The starting design is a 113-residue nanobody that sits against helices and strands of its target, a Clostridium HicB family antitoxin from a type II toxin-antitoxin system.

Starting design: DVQLVESGGGLVQPGGSLRLSCAASESLDDVLLMAWYRQGPGEQRELVAVILLGGRTFYADSVKGRFTISRDNAKNMVYLLMSNLRPEDTAVYYCNREGEPPWGQGTQVTVSS

Target: MNVKLKIPVIIYKEGDTFTAEYVGLKNIEYGYSTLEELKKDFIKGIESGIEGLVEHNLSIPDTETIIKELRGELELQSFEMIQSIEFIEYTITA

This is the structural model for those sequences.
Amino acid sequence: MNVKLKIPVIIYKEGDTFTAEYVGLKNIEYGYSTLEELKKDFIKGIESGIEGLVEHNLSIPDTETIIKELRGELELQSFEMIQSIEFIEYTITA
Amino acid sequence: DVQLVESGGGLVQPGGSLRLSCAASESLDDVLLMAWYRQGPGEQRELVAVILLGGRTFYADSVKGRFTISRDNAKNMVYLLMSNLRPEDTAVYYCNREGEPPWGQGTQVTVSS
């Protein structure tokens, strides 16, 4: 059985580096030198986030939960640091 | 692929107003995030406004209180109402769905006296 998720990735630019926040997956990956390097890691970042949730006995979030968390992040952050917000589809095979 | 077509840009004086429109080729009913970005001359594209599924909106600090993002799902339209425009708002404005490429041609807004 396949479960499809759309994971919002908030991409921040801080000085000369980029950071990826995988909303809903409790994973933030720092220190990318370029957007290209960061985007190559989207799938790995999602898989790492899911793995961390499982290791800590946390549920995989549904779309409603992910959007609630994205809303919370947007209320807290200055948009000046946000490069983009990109939704990445990911399928979990059961 | 969803097609998004921006329009409504133009030349306007400081303090003026414009309404940008974004026509979508597919339904917006289930779209989680629509956004407006802008890119000024020699600058990187920056996020300006976001509207989430459910209607919640967010804005860059530089445009808060002056810009309003909205959408009309019956017409498959997203809007950016811009008021009290400043020279710093001069840019090509792009409508985008969930960060998904390709980016459209955008619509030019020029604020100059």

Every complex here is modelled, and every binding outcome is predicted rather than measured. Numbering is sequential along each chain, not by an antibody scheme, and residues are the binder's unless assigned to the target.

In CDR1, Leu32 and Leu33 rest on target Phe87. In CDR2, Leu52, Arg56 and Phe58 gather around target Arg71. Framework Leu47 covers target Phe79, Ile82 and Ile85, and Tyr37 hydrogen-bonds to the backbone of the last. In CDR3, Glu98 forms a salt bridge with target Lys6 and meets target Phe87 through packing and a backbone hydrogen bond.

Does the variant with Arg56→Trp, Tyr59→Trp and Glu98→Val improve predicted binding? No, it is a large regression. The binder cannot be placed reliably. Removing the charges that paired with target Glu75 and Lys6 is a plausible cause, while Tyr59 only grazed target Phe79, but the three effects cannot be separated.

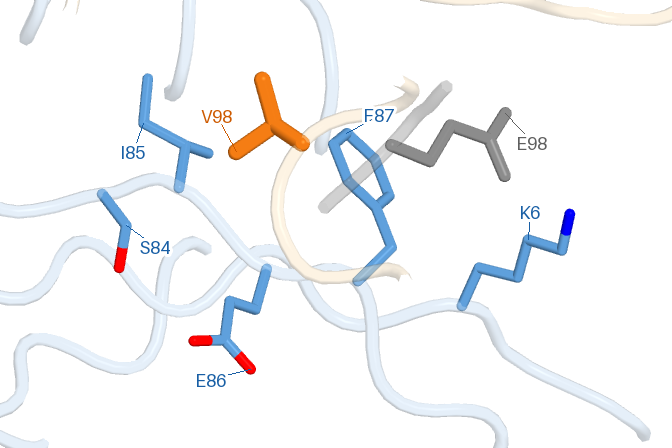
Glu98→Val laid onto the earlier pose near target Lys6 and Phe87, with the old side chain gray, the new one orange and target residues blue. The close-ups each come from a single predicted structure, whose polar contacts are dashed; only those that persist from model to model count as bonds in the text.

Does Glu98→Thr alone retain less predicted affinity than the working design? Yes, far less. Again no dependable pose emerges. Threonine is short and neutral, which suggests that glutamate's reach and its attraction to target Lys6 help anchor the binder.

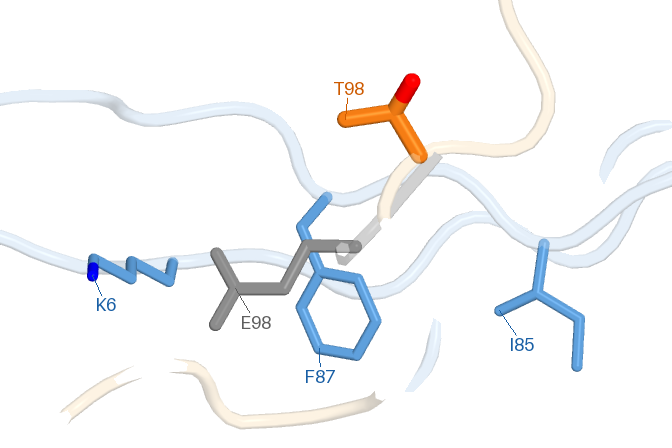
Glu98→Thr beside target Lys6, Ile85 and Phe87.

Tighter or looser modelled binding after Leu32→Phe, Arg97→Lys and Gly99→Ala? Much looser, with the pose uncertain. Phenylalanine may crowd leucine's place among target Lys6, Ile67 and Phe87, or alanine may fit poorly where glycine skimmed the target strand. Lys97 keeps the positive charge that lay near target Lys6. No single mutation can be blamed.

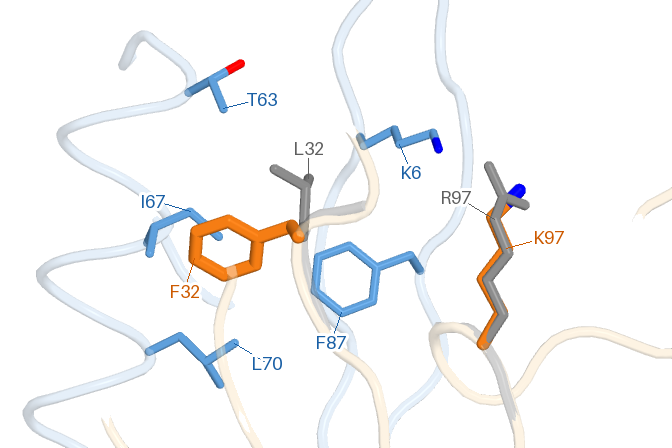
Leu32→Phe and Arg97→Lys laid onto the earlier pose near target Lys6, Ile67 and Phe87.

Does Phe58→Tyr push predicted affinity up or down? Neither direction, it seems. The ring still lies against target Arg71, Leu74 and Glu75 and adds target Phe79. Elsewhere, Asp61 stops packing against target Glu80, and Arg97 moves from target Lys6. These shifts bring no clear gain.

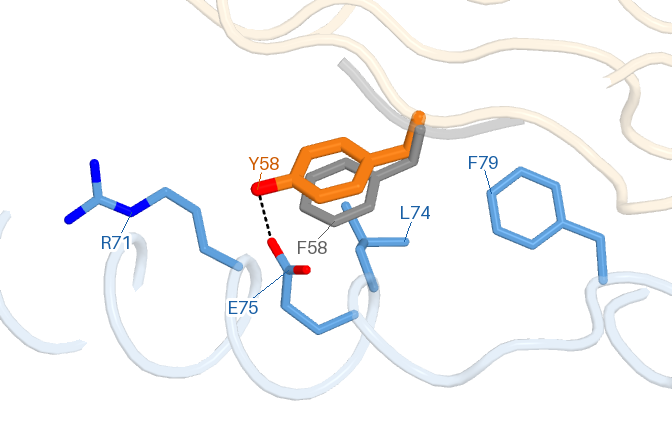
Phe58→Tyr with target Arg71, Leu74, Glu75 and Phe79.

Does Phe58→Leu represent an improvement? No; predicted binding is neither better nor worse. Leucine reaches the same target residues as phenylalanine, so an aromatic ring appears unnecessary. Gln44 gains contact with target Lys13, while Val50 leaves target Phe79 and Asp61 leaves target Glu80. The start remains the working design.

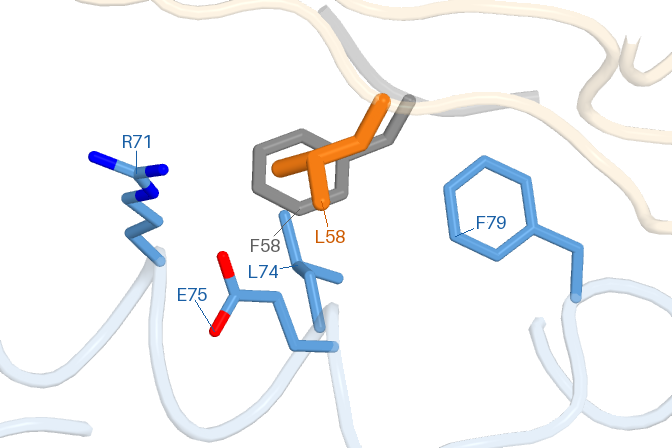
Phe58→Leu with target Arg71, Leu74, Glu75 and Phe79.

Does the Glu100→Leu variant retain less computed affinity? No, it holds more, and becomes the working design. Glutamate had no lasting contact and leucine only brushes target Phe87, so the contacts do not explain the gain well.

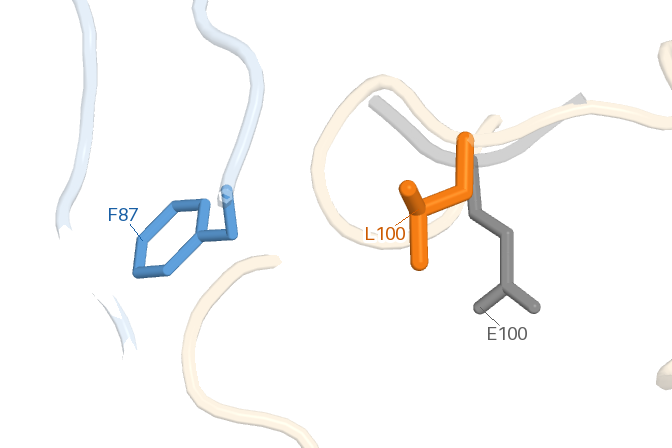
Glu100→Leu near target Phe87.

Tighter or looser predicted binding after Gly55→Glu and Phe58→Thr? Neither, really, so neither is kept. Position 55 has no steady partner before or after. The smaller Thr58 keeps target Leu74 and Phe79 but gives up target Arg71 and Glu75, while Val50 reaches target Leu74. Arg56 loses its salt bridge to target Glu75, hinting that this pair is dispensable.

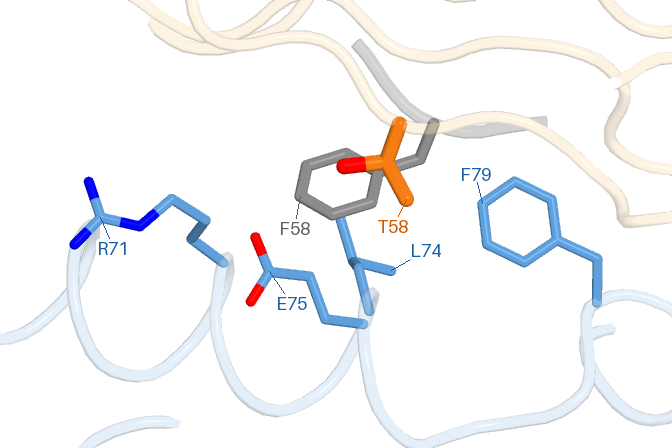
Phe58→Thr with target Arg71, Leu74, Glu75 and Phe79.

Would you expect Leu32→Phe with Leu52→Gln to move affinity up or down? Far down, in the prediction, with no trustworthy pose. Leu52 lay against target Arg71 and Leu74, where polar glutamine may be a poor substitute. Phe32 again accompanies a large loss, though it is never tested alone.

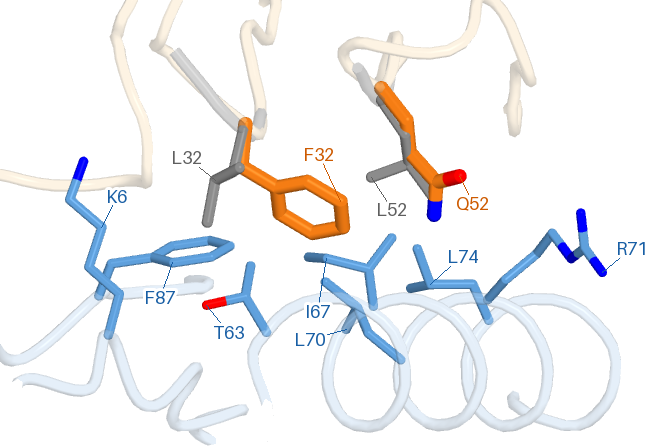
Leu32→Phe and Leu52→Gln laid onto the earlier pose near target Ile67, Arg71, Leu74 and Phe87.

Do Leu32→Ile and Gly54→Asp improve modelled binding? Yes, and both are carried forward. Where glycine had no steady contact, Asp54 forms a salt bridge with target Arg71. Ile32 keeps target Ile67 and Phe87 but, in this model, loses target Lys6 and Thr63. The new charge pair is the likelier cause, although neither mutation is isolated.

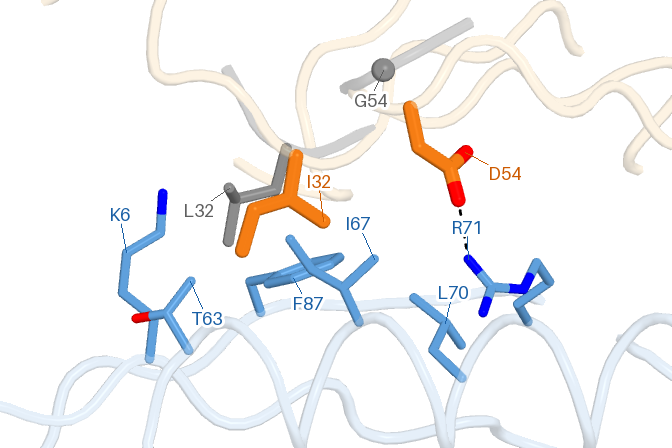
Leu32→Ile and Gly54→Asp with target Ile67, Arg71 and Phe87.

Does the variant with Val31→Thr, Arg56→Ser and Phe58→Ser retain less predicted affinity? No, it holds more, and all three join the working design. Position 31 still lacks a steady partner, Ser56 keeps only target Arg71, and Ser58 only target Phe79. Yet Val50, Leu52 and Leu53 gain contact with target Leu74, Leu70 and Ile67, respectively. Smaller side chains may let CDR2 settle closer to the helix.

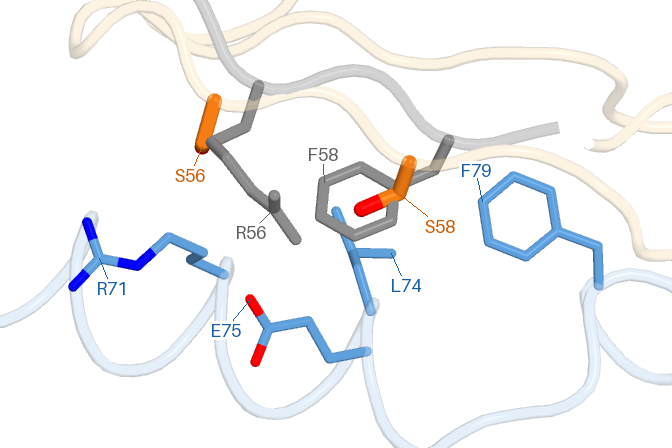
Phe58→Ser and Arg56→Ser with target Arg71, Leu74, Glu75 and Phe79.

Tighter or looser computed binding after Leu53→Ile, Asp54→Glu and Tyr59→Leu? About the same, so the working design stands. Glu54 preserves the salt bridge to target Arg71, suggesting that either acid serves. Ile53 only grazes target Ile67, where leucine packed, and Leu52 loses target Leu70. Position 59 still just brushes target Phe79.

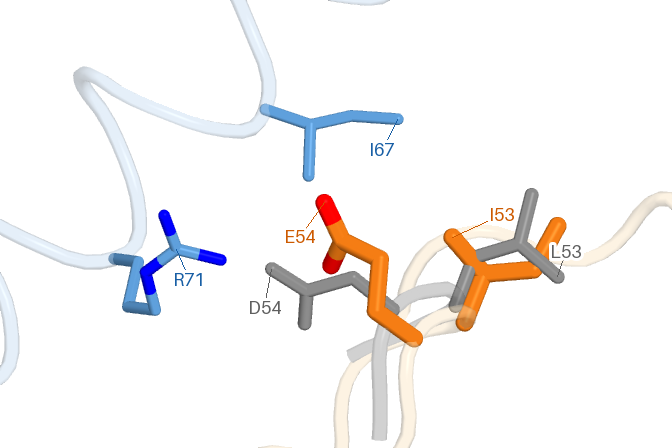
Asp54→Glu and Leu53→Ile with target Ile67 and Arg71.

Does Glu98→Ser send predicted affinity up or down? Sharply down. Serine merely skims the target strand, losing the salt bridge to target Lys6 and both the packing and the backbone bond with target Phe87. Tyr37 also lets go of target Ser84 and Ile85, so glutamate seems to hold neighbouring contacts in place too.

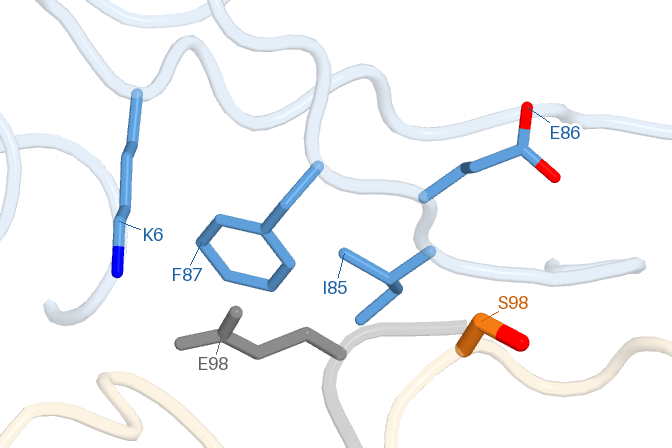
Glu98→Ser with target Lys6, Ile85, Glu86 and Phe87.

Is Ser56→Gln with Glu98→Trp an improvement? No, a large predicted regression, without a reliable pose. Ser56 touched target Arg71, but the single mutations at 98 make tryptophan the stronger suspect: its bulk cannot replace a charge opposite target Lys6.

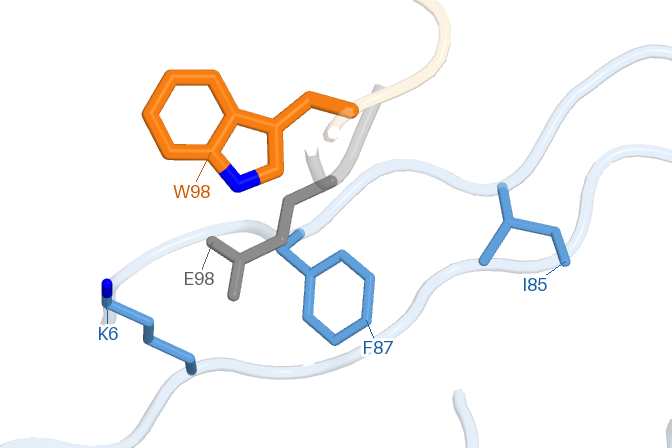
Glu98→Trp beside target Lys6, Ile85 and Phe87.

Does the variant with Ile32→Met, Ser56→Trp and Glu98→Tyr retain less modelled affinity? Yes, far less. Met32 keeps target Ile67 and Phe87, Trp56 spreads onto target Leu74 and Glu75, and Leu100 reaches target Glu86. Tyr98 still touches target Phe87 but loses the salt bridge and backbone bond, while Tyr37 leaves the strand and Val50 leaves target Leu74. The added packing apparently cannot offset these losses.

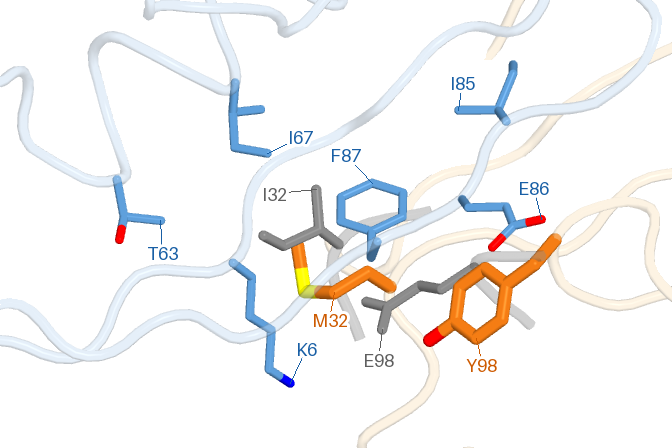
Ile32→Met and Glu98→Tyr with target Lys6, Ile67 and Phe87.

Tighter or looser predicted binding after Leu52→Pro? Looser. Leucine nestled among target Ile67, Leu70, Arg71 and Leu74, whereas proline scarcely reaches the first, and Leu53 loses that contact too. Proline probably underfills the site and may also distort the loop.

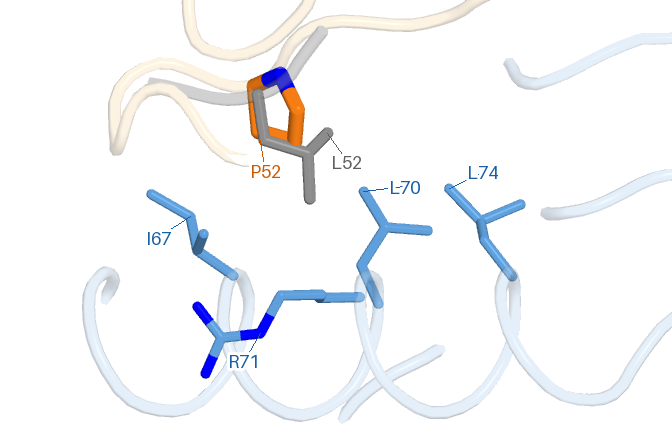
Leu52→Pro with target Ile67, Leu70, Arg71 and Leu74.

Do Leu33→Ile and Leu52→Gly push computed affinity up or down? Far down. Ile33 keeps leucine's contacts with target Ile85 and Phe87, but Gly52 has no side chain to offer the helix, and both Leu53 and Asp54 come away from target Ile67. That points to position 52, though Ile33 may contribute.

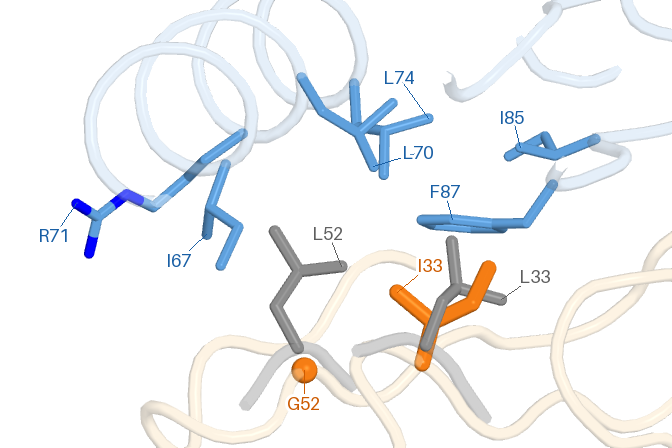
Leu33→Ile and Leu52→Gly with target Ile67, Leu74, Ile85 and Phe87.

Do Leu52→Val, Ser58→Tyr and Gly99→Arg improve predicted binding? No, they bring a large regression. Tyr58 gains packing along the helix and a hydrogen bond to the backbone of target Arg71. However, the shorter Val52 only grazes target Ile67 and Leu74, Val50 loses the latter, and Arg99 lacks glycine's backbone bond to target Ile85. Losses at either site could outweigh the gain.

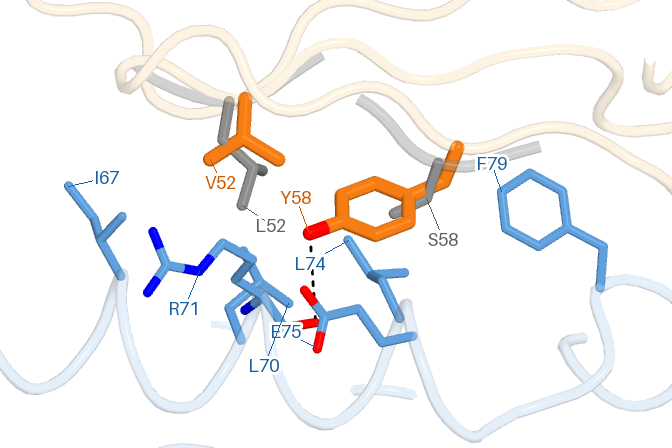
Ser58→Tyr and Leu52→Val with target Ile67, Arg71, Leu74 and Phe79.

The best design carries Val31→Thr, Leu32→Ile, Gly54→Asp, Arg56→Ser, Phe58→Ser and Glu100→Leu. It is predicted to bind far better than the start, with a confidently modelled interface.

Final design: DVQLVESGGGLVQPGGSLRLSCAASESLDDTILMAWYRQGPGEQRELVAVILLDGSTSYADSVKGRFTISRDNAKNMVYLLMSNLRPEDTAVYYCNREGLPPWGQGTQVTVSS

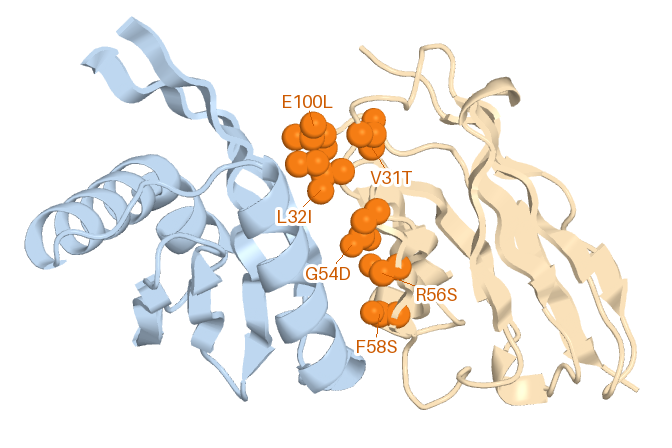
The final complex, with the target pale blue, the binder pale orange and side chains that differ from the start as orange spheres.

Along the target strand, the predictions favor glutamate at 98, paired with target Lys6; every variant replacing it fares far worse. Glu98, Gly99 and Tyr37 hydrogen-bond to the target backbone, while aliphatic residues at 32 and 33 cover target Phe87, and Leu47 and Val50 cover target Phe79.

At the helix, they favor leucine at 52 and, on evidence from combined mutations, an acid at 54 facing target Arg71, with small residues at 56 and the tolerant position 58. They argue against removing the charge at 98 or making 52 shorter or polar and, less certainly, against phenylalanine at 32 or any side chain at 99.